The target is a bacterial nucleoid-associated protein of the YbaB/EbfC family: MGVFDKVKQLGELKKMRDQAMAIQKQLAAQSIAVDEDGIKVVISGDQKIQQLEVNGAQNALLVEKLNKALKKSQEMAAKTMQEMSGGLGGLLKGMGQ

The starting design is a three-helix minibinder of 63 residues: SVKEELLEFLEIMITVIGNSNPKFKKILIAAKEYAEEVEEDDETEEKLIKLGKELFKIFMKSL

Predicted starting complex, target first:
Amino acid sequence: MGVFDKVKQLGELKKMRDQAMAIQKQLAAQSIAVDEDGIKVVISGDQKIQQLEVNGAQNALLVEKLNKALKKSQEMAAKTMQEMSGGLGGLLKGMGQ
Amino acid sequence: SVKEELLEFLEIMITVIGNSNPKFKKILIAAKEYAEEVEEDDETEEKLIKLGKELFKIFMKSL
């Protein structure tokens, strides 16, 4: 692949990244609400808590800490699954090129 | 750089996939680890670009 072709290929990759980012933005703009037993929770399509009310009382700090914990849990679970699979070698031989 | 672009792209795909496809998420994380560790030269950059494109095809099917 020549230098000029590599620049074009990188541009195509950037366009695909932009498409993925547009999907992420679309999901972030969607929400689902659960409002039962005096508790209201609104969560975005990309799994971020947007609102939490307990008997009408909002708690923005709790929302922030819950979202932080969810992100940390997701990162930990993904790392554990990667370690259990034996890393990249077994996965990429059958999948990525 | 190609490496930096792929790493950002992988992060976006991992975020969107979330917990909806644990097997594919594992593949994306493994690809990110590989990309972080390789030394960039012309051959590896070509492979990184191809990898990103193939993973995006799977990503779109996973939605």

The site is mostly helical. It mixes nonpolar target residues, such as L10, L13, M16, A20, A78 and M81, with charged ones, such as K6, R17, K71 and E75. All structures and effects on binding described here are computed, not measured. Each mutant is made from the running best, initially the starting design, which the prediction cannot place reliably on the target.

What does I12A do in the binder's first helix, where I12 has no assignable partners?

The mutant is inferior by the score and is dropped. Alanine removes most of a branched hydrophobic side chain, but the binder's placement stays uncertain, so contacts cannot explain the result.

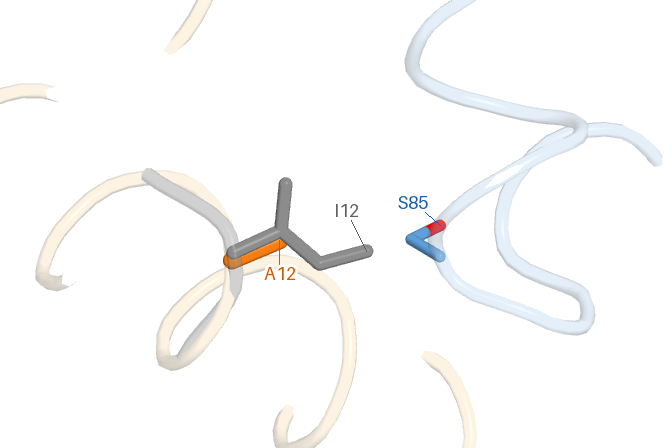
I12A near target S85, with the old binder laid onto the new pose, the old side chain gray, the new one orange and the target blue. Dashes in these pictures mark polar contacts in a single prediction; the text goes by what most predictions agree on, which may be fewer bonds.

How do E8L in helix 1 and K25E in helix 2 fare, neither position having defined contacts?

The calculation finds little difference, and the starting design stays. One substitution removes a charge and the other reverses one, yet no dependable binding arrangement emerges.

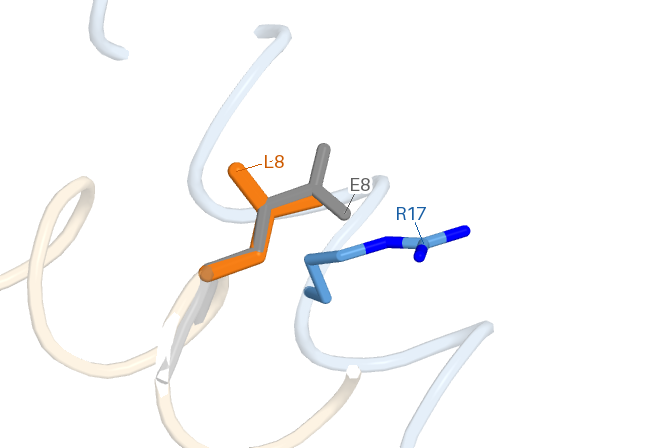
E8L near target R17, with the old binder laid onto the new pose.

What if I12A is paired with D42E in helix 3, again with no known partners?

This mutant comes out behind in the prediction and is set aside. Its position on the target is unresolved. Lengthening the acidic side chain apparently does not make up for I12A.

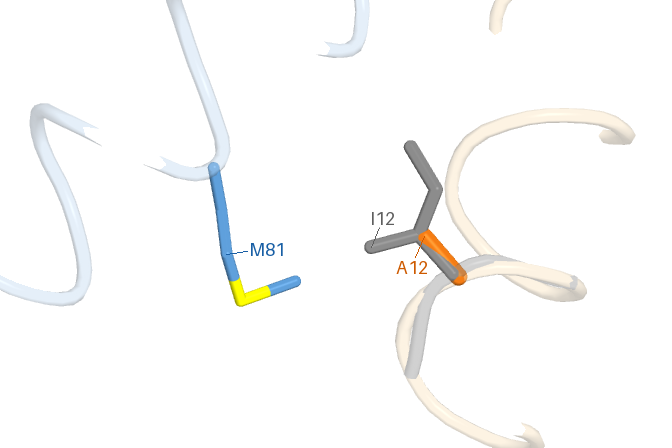
I12A near target M81, with the old binder superimposed on the new pose.

What about L6I and I12F, two helix 1 positions whose contacts are still undefined?

The pair is disfavored by the calculation and is not kept. Mutants with both smaller and larger residues at position 12 have now fallen behind, although without a trustworthy pose the cause is unclear.

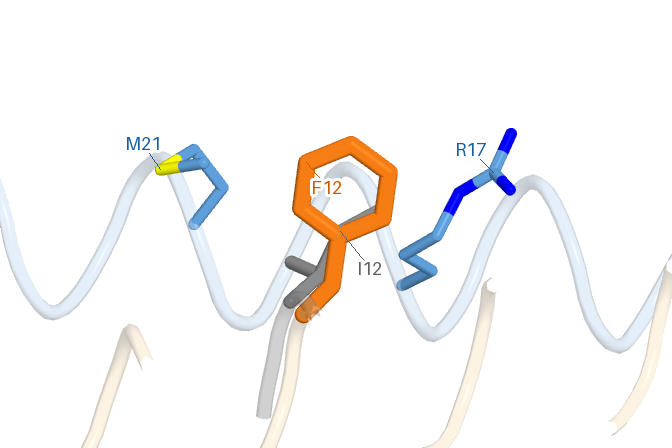
I12F near target R17 and M21, with the old binder overlaid on the new pose.

What follows from E5T, which replaces a helix 1 glutamate with no established contacts?

It is expected to enhance affinity, and this mutant becomes the running best. The binder now has a defined pose, with T5 against target L10, L13 and K14. A short, uncharged side chain probably suits those leucines better than a carboxylate, which is costly to remove from water.

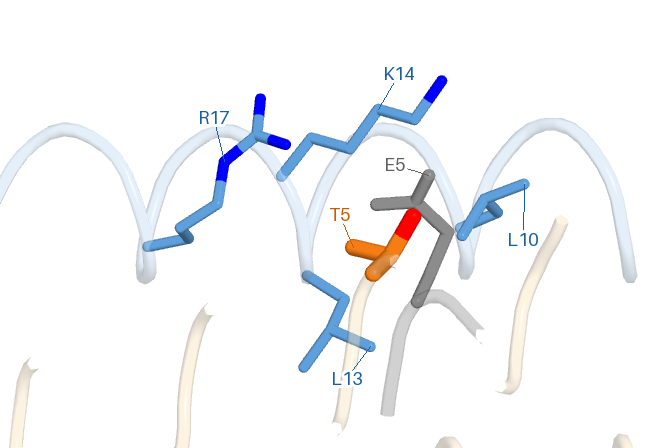
E5T with target L10, L13, K14 and R17.

Binder F9 lies against target L13, M16, R17 and A20, and binder K26 against target M81. What do F9M and K26L do?

Together they come out ahead in the prediction, and both are carried forward. M9 keeps target L13, M16 and R17 but leaves A20, while L26 covers target A77 and A78 as well as M81. Binder E33 also reaches target K79. Leucine plausibly matches its nonpolar patch better than lysine does, and flexible methionine may fit more easily than a ring, but their contributions cannot be separated here.

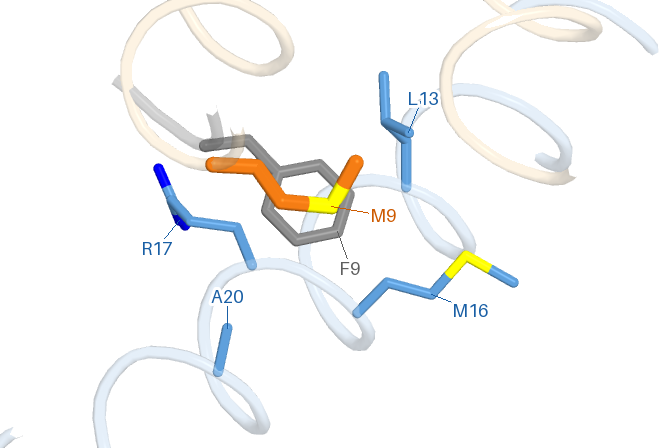
F9M with target L13, M16, R17 and A20.

What happens with I29M and F59P, when I29 meets target Q74, E75 and A78, and F59 meets target A20 and I23?

The mutant is expected to be a weaker binder and is discarded. M29 loses target Q74, and P59 makes no lasting contact. Binder I27 gains target L91, but binder E11, V16 and E33 part from target K71, L27 and K79, respectively. Proline is the likelier cause, since it removes an aromatic contact and can distort helix 3, though I29M may contribute.

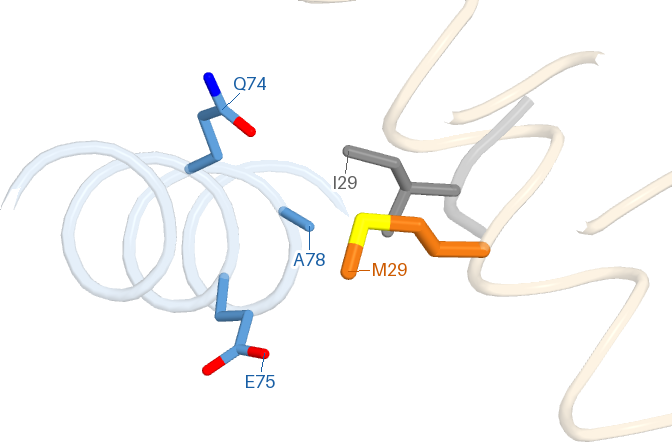
I29M with target Q74, E75 and A78.

Binder T15 rests on target D46, and binder E33 on target K79. How do T15Y and E33F compare?

This mutant is superior by the score and takes over as the running best. Y15 contacts target K48 instead of D46, and F33 spans target E75 and K79. Aromatic rings can lie along the carbon stretches of charged side chains, and removing a negative charge near target E75 may also help. Either substitution, or both, could be responsible.

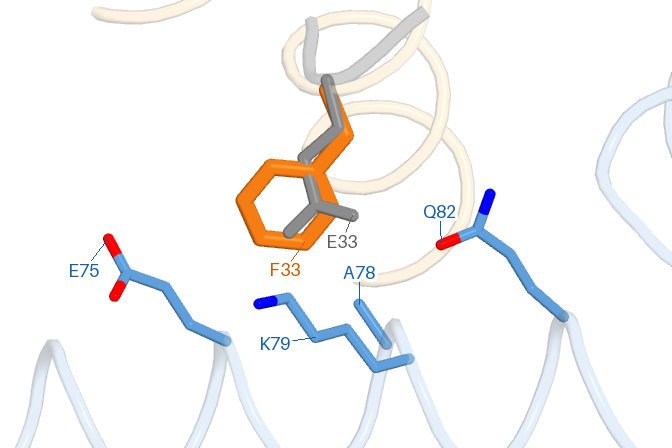
E33F with target E75, A78, K79 and Q82.

What is the effect of L26R and E46Q, given that L26 covers target A77, A78 and M81, and E46 touches target M1?

They are expected to reduce affinity, so neither is kept. R26 retains only target M81, and Q46 has no steady partner. Binder E11 loses its salt bridge to target K71, and binder K32 is no longer near that lysine. Arginine misses the target alanines just as lysine did, suggesting that long, charged residues fit poorly at 26, although E46Q may share the blame.

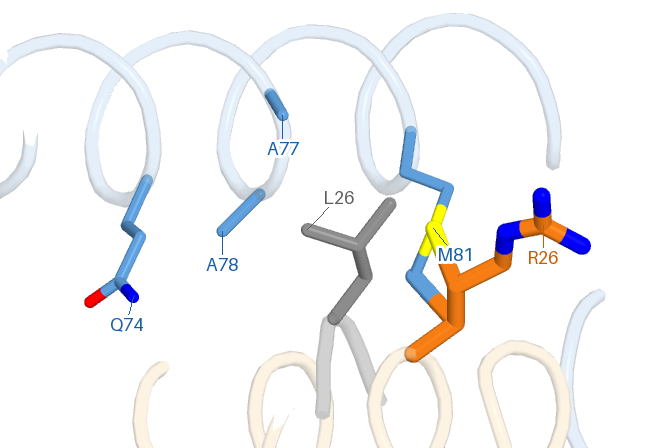
L26R with target Q74, A77, A78 and M81.

Binder K32 sits near the similarly charged target K71, while binder L63 grazes target I23. What comes of K32R and L63Y?

Predicted binding is about the same, and the running best stands. R32 forms a salt bridge with target E75 but remains near K71. The terminal Y63 settles against target I23, and binder K23 hydrogen bonds to the backbone of target G94. These added contacts bring no clear benefit, perhaps because ordering flexible side chains has its own cost.

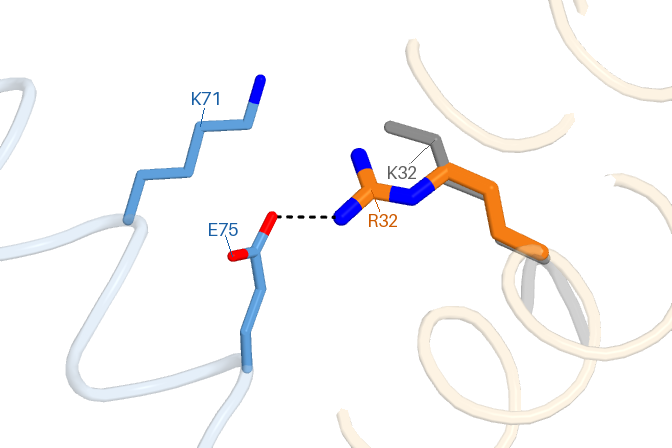
K32R with target K71 and E75.

What does I12A do alongside K25Q, now that I12 contacts target R17, A20, M21 and Q24, and K25 contacts target Q74?

The pair is favored by the calculation, and both substitutions join the running best. A12 keeps target A20, M21 and Q24, while Q25 only brushes target Q74. Binder T5 gains target R17 and binder Y15 gains target Q24, though the salt bridge from binder E11 to target K71 goes. Alanine may let helix 1 settle more snugly in this pose. Because I12A alone hurt the starting design, any benefit would depend on the surrounding sequence, and K25Q could also account for the gain.

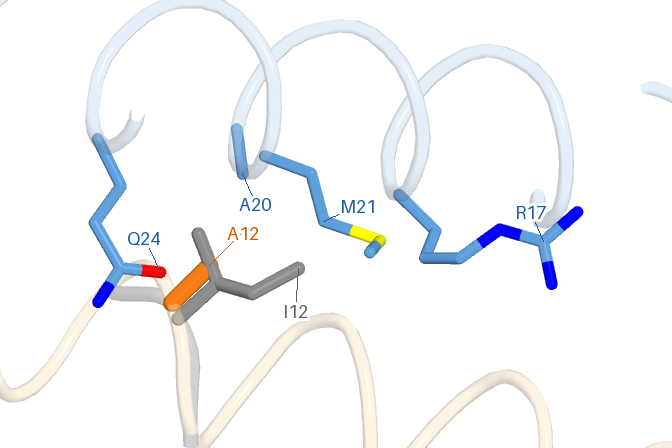
I12A with target R17, A20, M21 and Q24.

Binder L6 lightly touches target L13, and binder K23 skims target M81, G94 and M95. What happens with L6R and K23L?

The mutant comes out far behind in the prediction and is rejected. It can no longer be placed with confidence. A charge near target L13 may be disruptive, or the binder's lysine may matter more than its slight contacts suggest, but no reliable structure is available to decide.

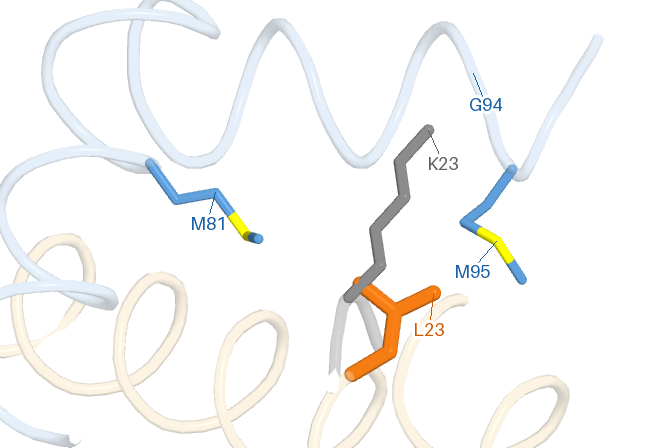
K23L with target M81, G94 and M95.

Binder E45 packs and forms a salt bridge with target K6, while binder K53 hydrogen bonds to target Q9, pairs with E12 and leans on M16. What do E45D and K53F change?

The score hardly moves, and neither is adopted. D45 preserves the interactions with target K6. F53 trades the polar bonds for packing against target Q9, E12, L13 and M16, which may be a roughly even exchange.

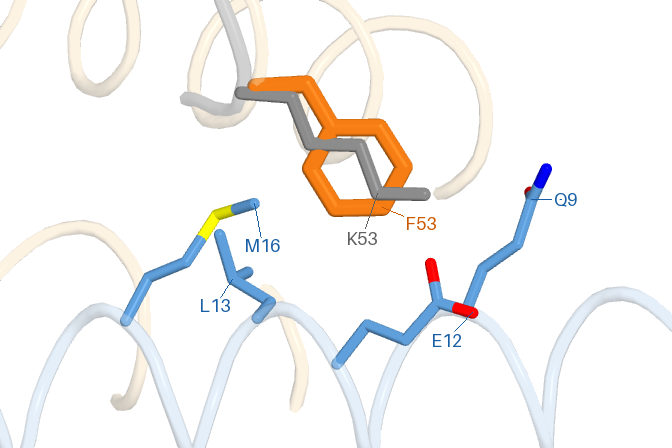
K53F with target Q9, E12, L13 and M16.

How does L26H fare where the binder's leucine covers target A77, A78 and M81?

It is about level in the prediction, so leucine stays. Histidine touches the same residues. Set beside lysine and arginine, this suggests that covering the patch with a compact, largely neutral side chain matters more than being strictly hydrophobic.

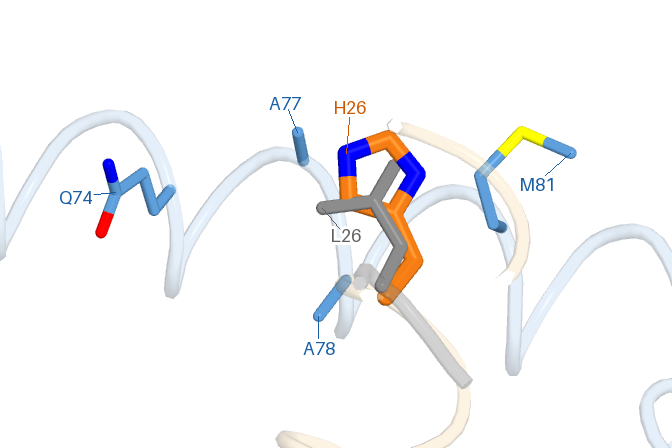
L26H with target Q74, A77, A78 and M81.

What does L6I do alone, at a position that just reaches target L13?

Expected affinity is essentially unchanged, and L6 is retained. Isoleucine makes the same glancing contact, as seems reasonable for a swap between similar hydrophobic residues at the edge of the interface.

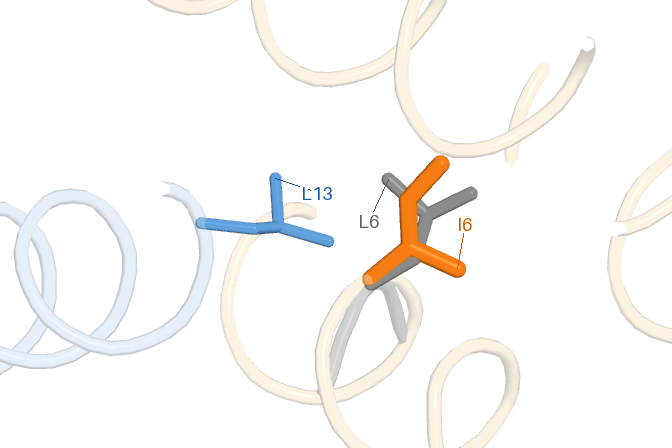
L6I with target L13.

Binder V2 contacts target L10, and binder F56 contacts target M16 and Q19. Where do V2Y and F56V lead?

The calculation has no clear preference, and the running best is unchanged. Y2 spreads over target Q9, L10 and L13, while V56 keeps only target M16. Binder L6 and I27 gain packing with target L13 and L92, respectively, and binder A12 loses target Q24. Binder K53 now rests against target Q9 but loses its polar bonds to Q9 and E12. The gains and losses may simply cancel.

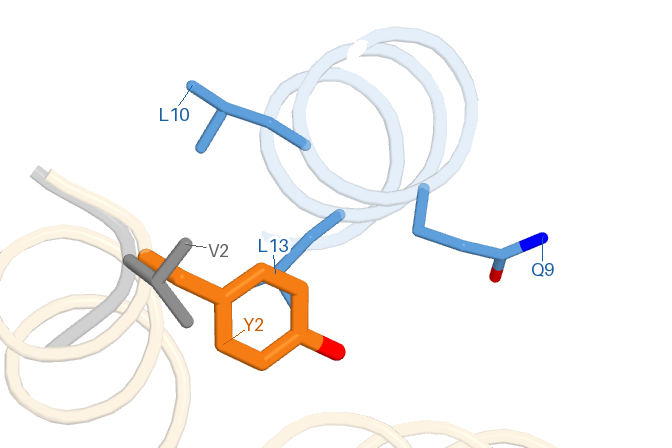
V2Y with target Q9, L10 and L13.

Which design is best overall?

The mutant carrying E5T, F9M, I12A, T15Y, K25Q, K26L and E33F is far superior to the start by the score and has a confidently predicted interface: SVKETLLEMLEAMIYVIGNSNPKFQLILIAAKFYAEEVEEDDETEEKLIKLGKELFKIFMKSL

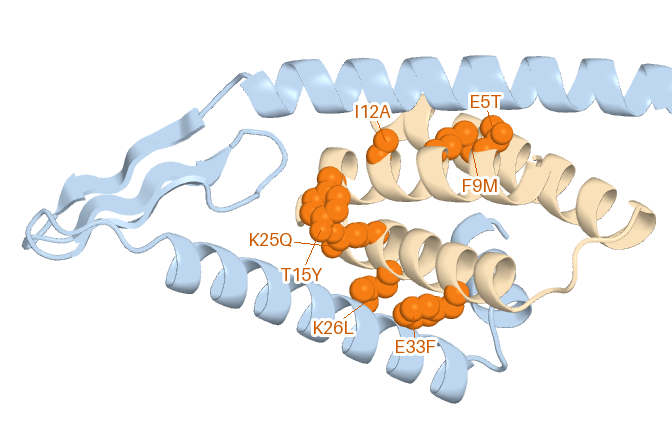
The final complex, with the target pale blue, the binder pale orange and side chains that differ from the start as orange spheres.

What does this target want from a binder?

The predictions favor uncharged packing along helix 1: a small residue at 5 against target L13, K14 and R17, methionine at 9 beside target L13 and M16, and tyrosine at 15 against target Q24 and K48. Alanine at 12, facing target A20 and M21, is favored only in the later design, together with K25Q. On helix 2, they favor leucine or histidine at 26 over target A77, A78 and M81, and an aromatic ring at 33 along target E75 and K79. Of the retained substitutions, only E5T shows its benefit in isolation.

Unchanged residues complete the modelled interface. Binder F59 covers target A20 and I23, and nonpolar binder F24, I27 and I58 gather around target M95. Binder E8 forms a salt bridge with target R17, as binder D42 and E45 do with target K6.

The predictions argue against glutamate at 5 and, from paired substitutions only, against long positive side chains at 26, proline at 59, and especially L6R combined with K23L. An extra salt bridge or a larger contact patch does not by itself ensure stronger predicted binding.